Student: What is the target?

Tutor: A homolog of macrophage migration inhibitory factor from the ribbon worm Lineus longissimus.

Student: And the site?

Tutor: It spans the target's N-terminal Met1, strand residues such as Phe39, Ile41 and Val65, and loops bearing Glu33, Met67, Phe68 and Leu106. All structures and outcomes here are computed predictions, untested by experiment.

Student: The target sequence is: MPVLTIKTNVEASKIPEGFKEETVALLSEILKEAQEGVFVIVDFNPDTTFGGEHNPCALCALESVGMFQTSHVPPEEIERVLGPHLCSKLGLEMDRMSILYNGRLLESNGKNNHKFSGNFGVS

The starting binder, a nanobody, is: EVQLVESGGGLVQPGGSLRLSCAASGRTDSTPEKGWYRQAPGKGRELVAGINVAGDRTGYADSVKGRFTISRDNAKNTLYLQMNSLRPEDTAVYYCAFLQIDISDTTVRIYYYWGQGTLVTVSS

The predicted pose of the binder on its target:
């Protein structure tokens, strides 16, 4: 299941209505994942900086969690579509945003998982 | 809160079959992935088989491909593992797991609900 976390100093009032839903739909299409398994989180902190500057910025992580590996798409292909979308919707310059790919989330009460490369079974 | 109870373990000869069941109770509407793990003596717990949120994806460890089949019955809230052509190296405590994702604030947390385990012993 893909999880996009967006750490930003952009206030919720400046984020277009439906941004999370549109971003879920975009990631679902790029990553070939059902929308029910795609998650977008906006973590607002006014003290977020990029290169020591308080101008609008975002630090993002795109991770795959759970028992199944997300379909492999090269990070440059994801960023080509996701980067402009995030910058446009959040009012960011491209050099004020970064996306970390394939990081791990903290899993409480679980163990580190061996993930399956998903073969989608047609029963 | 989810509670999981495994059953169907036992002693079986090599080449035999067993069917494990995992009965779930409580709220499972936030458990998008379900699977079977096993733990052999002195080893870590390993993922054996899984089924995804949509129910259209299944996955298996290489050591069990073609021999084990995961399935579910949503009406009974039950997960199954059909184990065929059992080998001595399949001897382990088998656990079902329901993965929950919690996004109740600006963070995501992943919880695994575990059953108590059911012992499978493959020996002549």
């Amino acid at each position: 299941m893909p999880v996009l976390t967006i750490k930003t100093n952009v206030e919720a009032s400046k984020i277009p209505e439906g941004f999370k839903e549109e971003t879920v739909a975009l990631l679902s299409e790029i990553l070939k994942e059902a929308q029910e398994g795609v998650f977008v989180i906006v973590d607002f902190n006014p003290d977020t900086t990029f290169g020591g500057e308080h101008n609008p910025c975002a630090l993002c992580a795109l991770e795959s969690v759970g028992m199944f590996q997300t379909s492999h798409v090269p990070p440059e292909e994801i960023e080509r579509v996701l980067g402009p979308h995030l910058c446009s919707k959040l009012g960011l310059e491209m050099d004020r945003m970064s996306i970390l790919y394939n990081g791990r989330l903290l899993e409480s009460n679980g163990k580190n998982n061996h993930k399956f490369s998903g073969n989608f079974g047609v029963s | 809160e989810v509670q999981l109870v495994e059953s169907g373990g036992g002693l079986v000869q090599p080449g035999g079959s067993l069917r494990l069941s995992c009965a779930a109770s409580g709220r499972t509407d936030s458990t998008p992935e379900k699977g079977w793990y096993r733990q052999a003596p002195g080893k870590g717990r390993e993922l054996v088989a899984g089924i995804n949120v949509a129910g259209d994806r299944t996955g298996y460890a290489d050591s069990v491909k073609g021999r084990f089949t995961i399935s579910r019955d949503n009406a009974k809230n039950t997960l199954y593992l059909q184990m065929n052509s059992l080998r001595p190296e399949d001897t382990a405590v088998y656990y079902c797991a329901f993965l929950q994702i919690d996004i109740s604030d600006t963070t995501v947390r992943i919880y695994y609900y575990w059953g108590q385990g059911t012992l499978v012993t493959v020996s002549s």

I number each chain sequentially and call the best design so far the parent. Binder Gly50, in CDR2, grazes target Met67, Phe68 and Phe116. What impact does Gly50→Trp have on binding?

Tutor: Negative, by prediction. No reliable pose emerges, perhaps because an indole cannot fit where glycine lies so near the target.

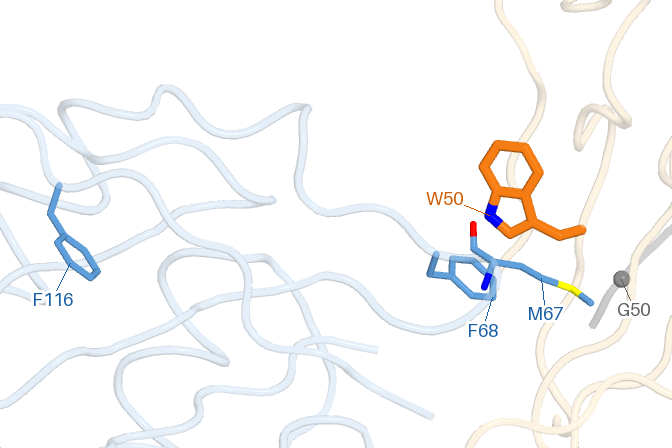
Gly50→Trp beside target Met67, Phe68 and Phe116, with the old residue gray, the new orange and the target blue. Only one of the repeated predictions is pictured each time, with dashes for its possible hydrogen bonds; the description keeps to bonds found in a majority of the models.

Student: Binder Glu33 touches target Met1, Gly66, Met67 and Phe68, hydrogen-bonding to Met67's backbone. Binder Asn52 and Arg57 meet Phe68, Arg57 also pairs with the target's Glu33, and binder Ala97 brushes Met67. Is a mutant with Glu33→Tyr, Asn52→Gln, Arg57→Tyr and Ala97→Ser worth synthesizing?

Tutor: No, it is predicted to bind far worse and has no dependable pose. Removing two charged partners may hurt, but the substitutions cannot be separated.

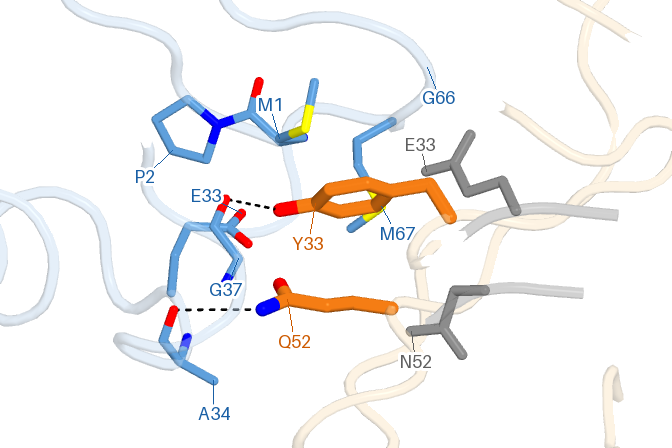
Glu33→Tyr and Asn52→Gln near target Met1, Glu33, Gly66 and Met67.

Student: Binder Gly59 skims target Phe68 and Phe116, and binder Tyr112 rests on target Gly110. Characterise Gly50→Phe, Arg57→Ile, Gly59→Leu and Tyr112→Arg together.

Tutor: Strongly unfavourable: predicted binding suffers and the placement is uncertain. Enlarging two glycines could crowd the interface.

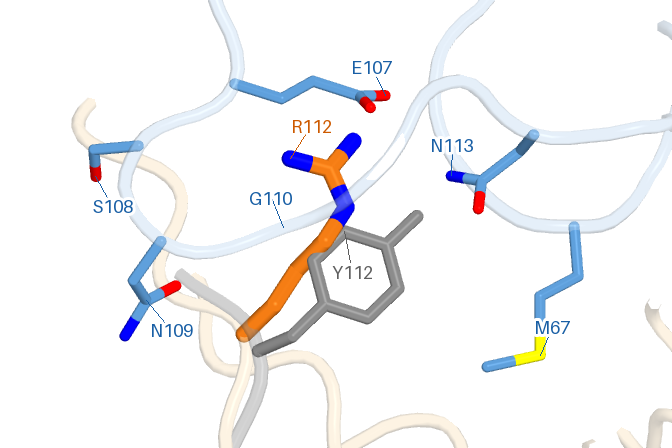
Tyr112→Arg, laid onto the parent's pose, near target Asn109, Gly110 and Asn113.

Student: Binder Leu99, in CDR3, contacts target Gly66. What do Leu99→Phe and Tyr112→Ile do to affinity?

Tutor: They leave predicted affinity about the same, so the parent stays. Phe99 reaches target Met67 and Phe116, while Ile112 only skirts target Asn113, His114 and Phe116. Gains and losses may cancel.

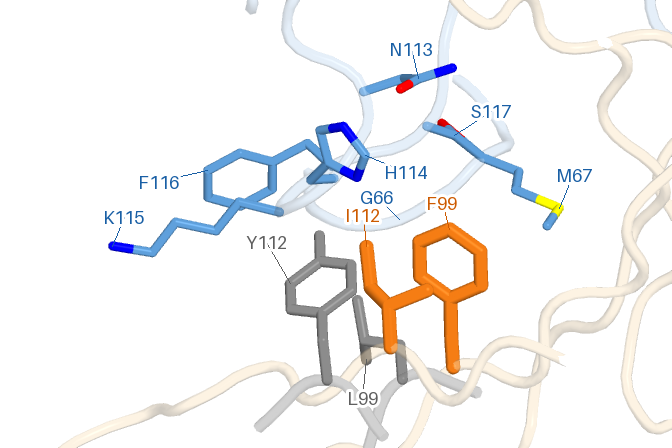
Leu99→Phe and Tyr112→Ile near target Gly66, Met67, His114 and Phe116.

Student: Binder Thr106, in CDR3, lies against target Asp43. How does Thr106→Ser change affinity?

Tutor: The prediction leaves it essentially unchanged, and the parent stands. Serine keeps that contact, suggesting threonine's methyl is dispensable.

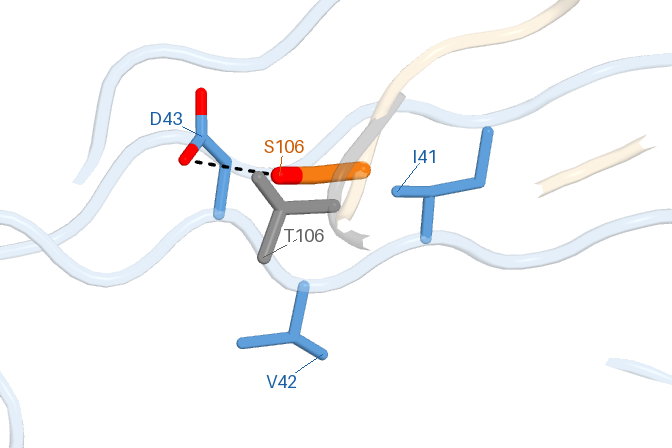
Thr106→Ser beside target Ile41, Val42 and Asp43.

Student: In CDR3, Ile103 covers target Phe39 and Ile41, Ile110 meets target Val65 and Glu107, and Tyr111 meets target Asn109. What is the impact of Glu33→Asp, Ile103→Leu, Ile110→Phe and Tyr111→Leu?

Tutor: Very negative in the modelling, with no trustworthy pose. Aspartate may be too short to reach target Met67's backbone, though any of the four could be responsible.

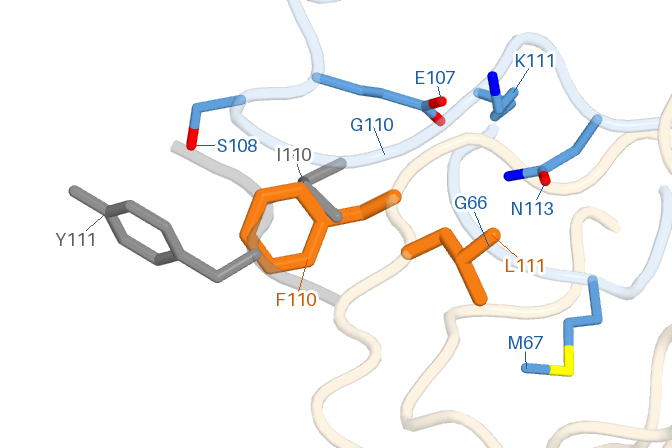
Ile110→Phe and Tyr111→Leu, laid onto the parent's pose, near target Met67, Glu107 and Gly110.

Student: Binder Lys34 grazes target Met67, and binder Val53 touches target Glu36. Is Lys34→Asp with Val53→Tyr worth making?

Tutor: No, weaker binding is expected, and the pose is unresolved. Added negative charge could be unwelcome near an acidic target loop, or tyrosine may be too bulky.

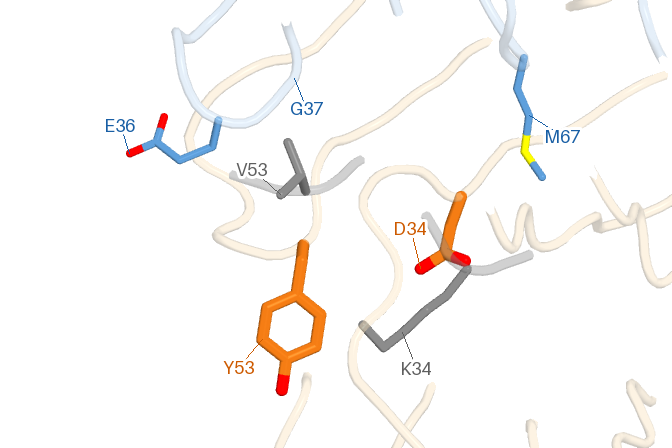
Lys34→Asp and Val53→Tyr near target Glu36, Gly37 and Met67.

Student: Binder Asn52 leans on target Phe68. Characterise Asn52→Thr alone.

Tutor: Neutral: computed binding hardly moves, and the parent is kept. Threonine still meets Phe68, although the pose shifts and binder Glu33 stops packing against target Met67. The amide seems inessential.

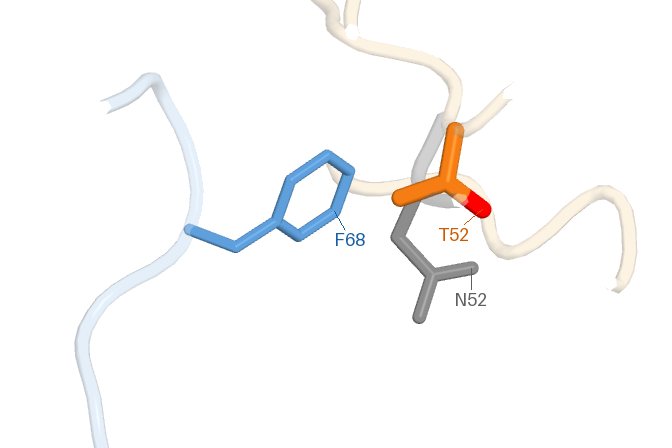
Asn52→Thr beside target Phe68.

Student: Binder Gly50 and Leu99 adjoin target Met67 and Gly66, respectively. What do Gly50→Asp and Leu99→Val do to affinity?

Tutor: They sharply reduce predicted affinity, leaving no credible pose. Burying a carboxylate among hydrophobic residues would be costly, and valine may also lose reach.

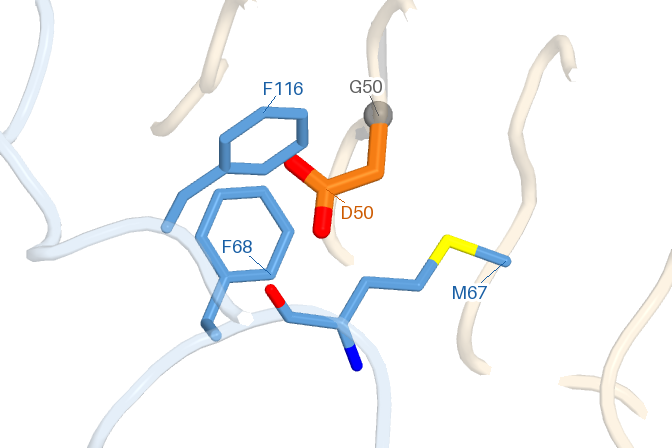
Gly50→Asp, laid onto the parent's pose, near target Met67, Phe68 and Phe116.

Student: Besides its salt bridge, binder Arg57 contacts target Phe68 and Phe120. How do Arg57→Thr and Leu99→Tyr change affinity?

Tutor: They are predicted to lower it greatly, with no settled pose. Threonine cannot form that bridge, and tyrosine's hydroxyl may lack a partner.

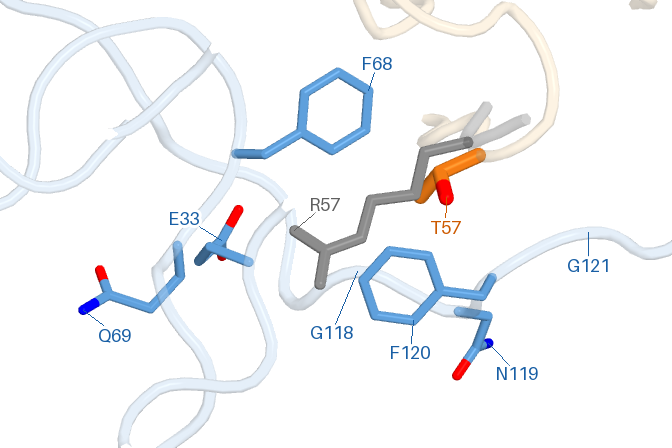
Arg57→Thr, laid onto the parent's pose, near target Glu33, Phe68 and Phe120.

Student: Binder Thr106 and Tyr112 still touch target Asp43 and Gly110. What impact do Thr106→Ser and Tyr112→Asp have together?

Tutor: Positive, by prediction, and this mutant becomes the parent. Ser106 hydrogen-bonds to target Val42's backbone, and Asp112 to target Ser108. Since serine alone was neutral, aspartate probably makes the difference, perhaps by suiting this polar loop.

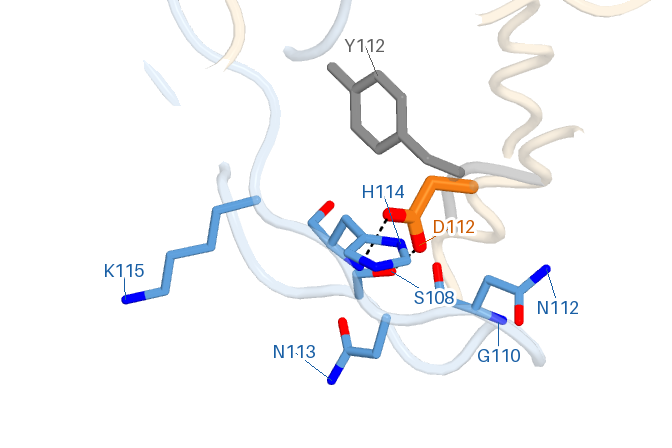
Tyr112→Asp, with the old binder laid onto the new pose, near target Ser108, Gly110 and Asn113.

Student: Binder Gly50 and Ile51 skim target Phe68, Ser106 has that backbone bond, and Tyr111 now touches target Gly110. Is Gly50→Ser, Ile51→Leu, Ser106→Lys and Tyr111→Lys worth synthesizing?

Tutor: No, much weaker binding is expected, without a convincing pose. Even serine may crowd position 50, or lysine may break the bond at 106.

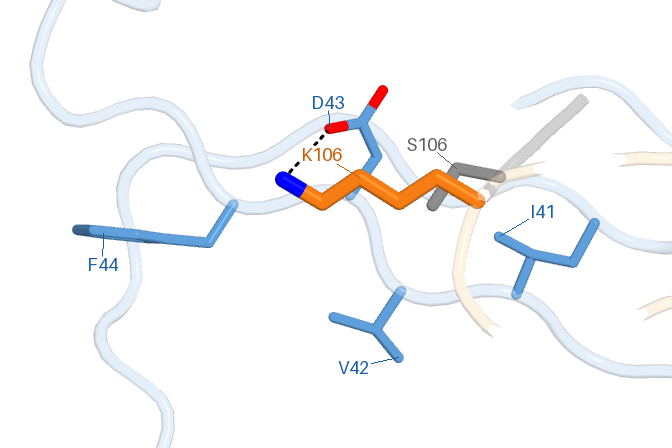
Ser106→Lys near target Ile41, Val42 and Asp43.

Student: Binder Lys34 still grazes target Met67, Asn52 meets target Phe68, and Gln100 has no lasting contact. Binder Ile110 touches target Val65, Leu105 and Ser108, its backbone bonding to target residues 108 to 110. Characterise Lys34→Met, Asn52→Lys, Gln100→Thr and Ile110→Tyr.

Tutor: Favourable: predicted binding improves, giving a new parent with a shifted pose. Lys52 forms a salt bridge with target Glu33, bonds to Phe68's backbone and touches Thr70. Tyr110 bonds to target Met1's backbone and lies against Met1, Ser64 and Val65. Met34 and Thr100 still make little or no contact. The long, hydrogen-bonding lysine and tyrosine plausibly explain the gain, but neither is isolated.

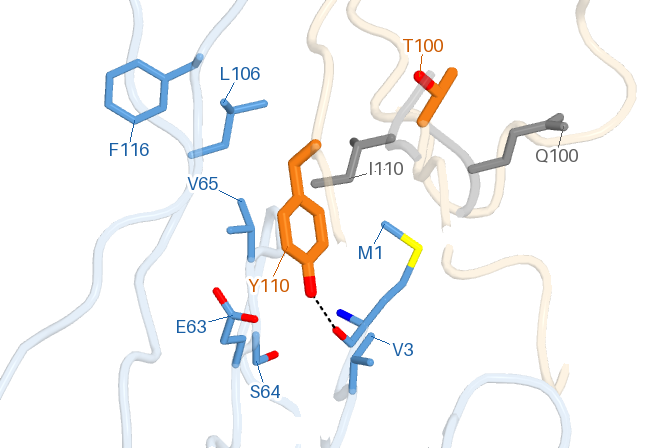
Ile110→Tyr and Gln100→Thr near target Met1, Ser64 and Val65.

Student: Binder Ile51 only brushes target Phe68. What does Ile51→Leu alone do to affinity?

Tutor: It leaves computed affinity about level, so the parent remains. Leucine's contact is equally faint, suggesting this position contributes little directly.

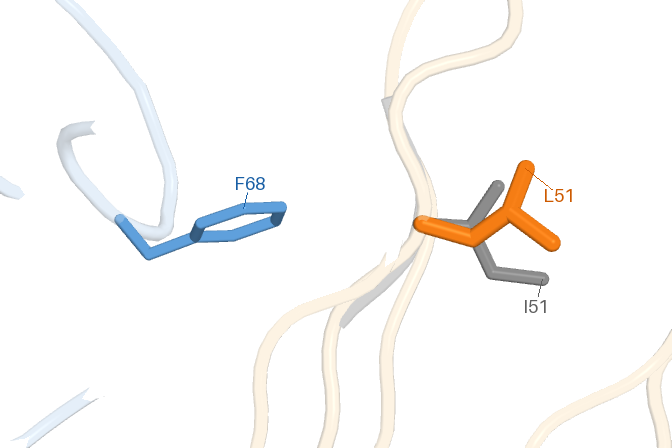
Ile51→Leu beside target Phe68.

Student: Binder Gly35 and Gly50 skim target Met67 and Phe68, Tyr110 holds target Met1, and Asp112 now touches target Leu106. How do Gly35→Leu, Gly50→Ile, Tyr110→Arg and Asp112→Gln change affinity?

Tutor: Predicted affinity falls steeply, and no pose is secure. Crowding at the glycines or losing the tyrosine ring could each explain it.

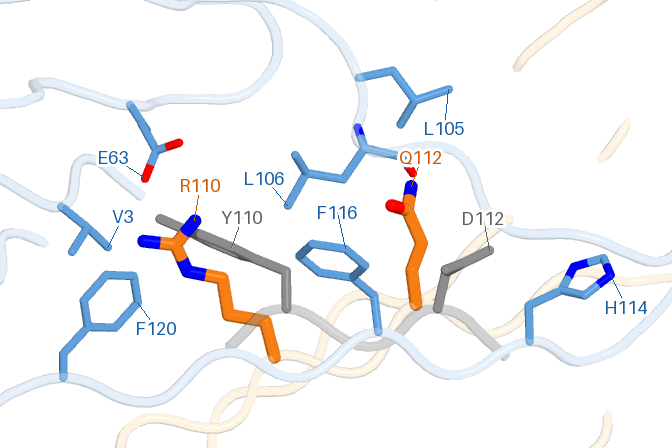
Tyr110→Arg and Asp112→Gln near target Val3, Glu63 and Leu106.

Student: With binder Asp112 against target Leu106, what is the impact of the reversion Asp112→Tyr?

Tutor: Negative, according to the prediction. Tyrosine reaches target Met67 and Ser108, but the pose shifts and binder Lys52 loses its salt bridge. The ring may gain local contacts at the expense of a distant one.

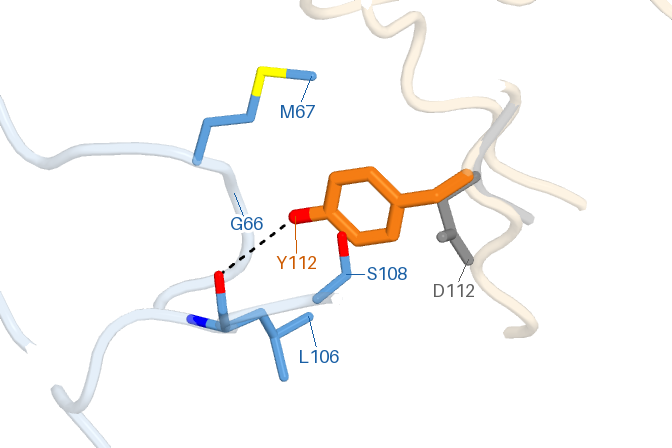
Asp112→Tyr, with the old binder laid onto the new pose, near target Met67, Leu106 and Ser108.

Student: Binder Glu33 touches target Gly66 and bonds to Met67's backbone, while Tyr111 now has no persistent contact. Is Glu33→Val with Tyr111→Gln worth making?

Tutor: No, it is predicted to bind far worse. Val33 touches Met67 without the hydrogen bond, and binder Leu99 and Tyr110 stop packing against target Met1. Gln111 also lacks steady contact, so losing glutamate is the likelier cause, though unproven.

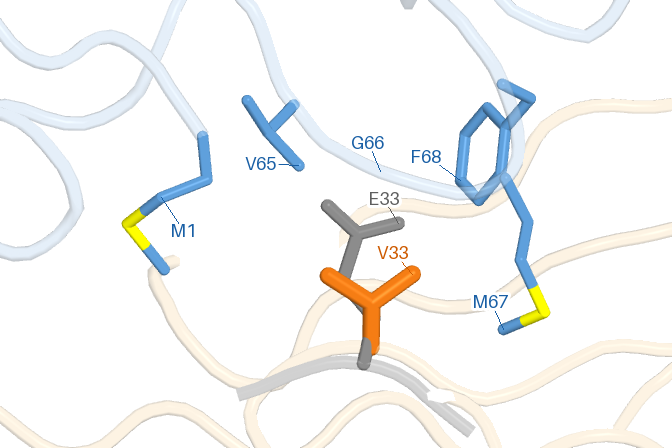
Glu33→Val near target Met1, Gly66, Met67 and Phe68.

Student: Binder Pro32, in CDR1, rests on target Met1. Characterise Pro32→Thr.

Tutor: Favourable: modelled binding improves, and this becomes the parent. Threonine keeps the Met1 contact. Binder Tyr110 adds a bond to target Glu63's backbone and binder Trp114 reaches target Glu107, though Leu99 and Tyr110 pack less against Met1. Removing proline may let the loop relax, but the local contacts do not explain the gain.

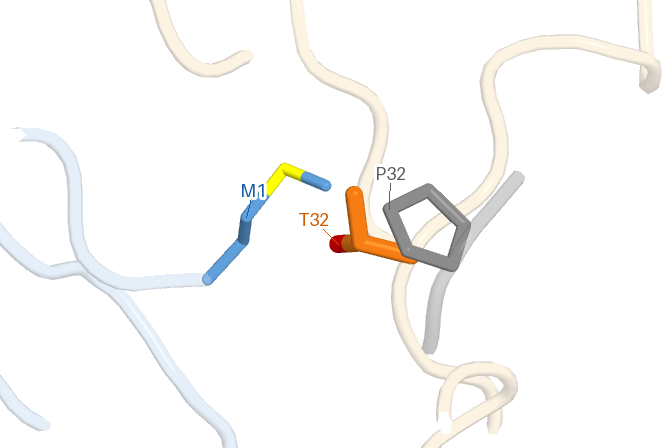
Pro32→Thr beside target Met1.

Student: Which design is best overall?

Tutor: That one, with a confidently modelled interface and predicted binding far better than the start. It carries Pro32→Thr, Lys34→Met, Asn52→Lys, Gln100→Thr, Thr106→Ser, Ile110→Tyr and Tyr112→Asp: EVQLVESGGGLVQPGGSLRLSCAASGRTDSTTEMGWYRQAPGKGRELVAGIKVAGDRTGYADSVKGRFTISRDNAKNTLYLQMNSLRPEDTAVYYCAFLTIDISDSTVRYYDYWGQGTLVTVSS

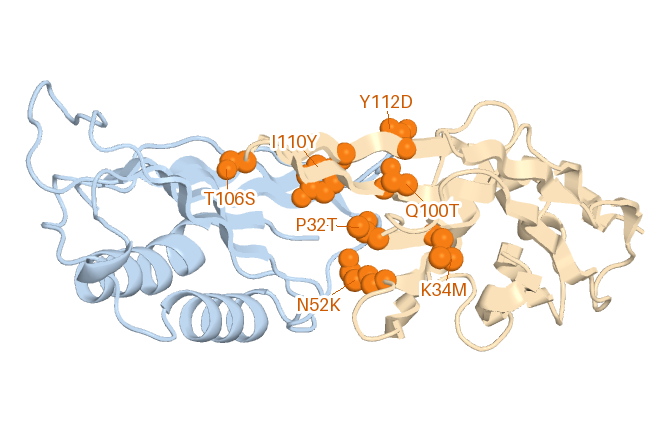
The whole final complex, target pale blue and binder pale orange, with side chains that differ from the start as orange spheres.

Student: So what does this target want from a binder?

Tutor: The predictions favor side chains that reach its exposed backbone: binder Glu33 to target Met67, Lys52 to target Phe68, Arg57 to target Lys32, and Tyr110 to target Met1 and Glu63. Lys52 also supplies a positive charge for target Glu33.

Hydrophobic packing surrounds those bonds. The binder's framework Tyr37 and Leu47 cover target Met67, and Trp114 meets target Leu106. In CDR3, Leu99, Ile101, Ile103 and Val108 meet target Val65, Met1, Phe39 and Val3, respectively. The predictions also prefer threonine to proline at binder position 32 and aspartate to tyrosine at 112, while 106 accepts serine or threonine.

They argue against enlarging binder Gly50 or replacing binder Glu33 or Arg57. Every mutant doing so is predicted to bind worse, although only Gly50→Trp is examined alone.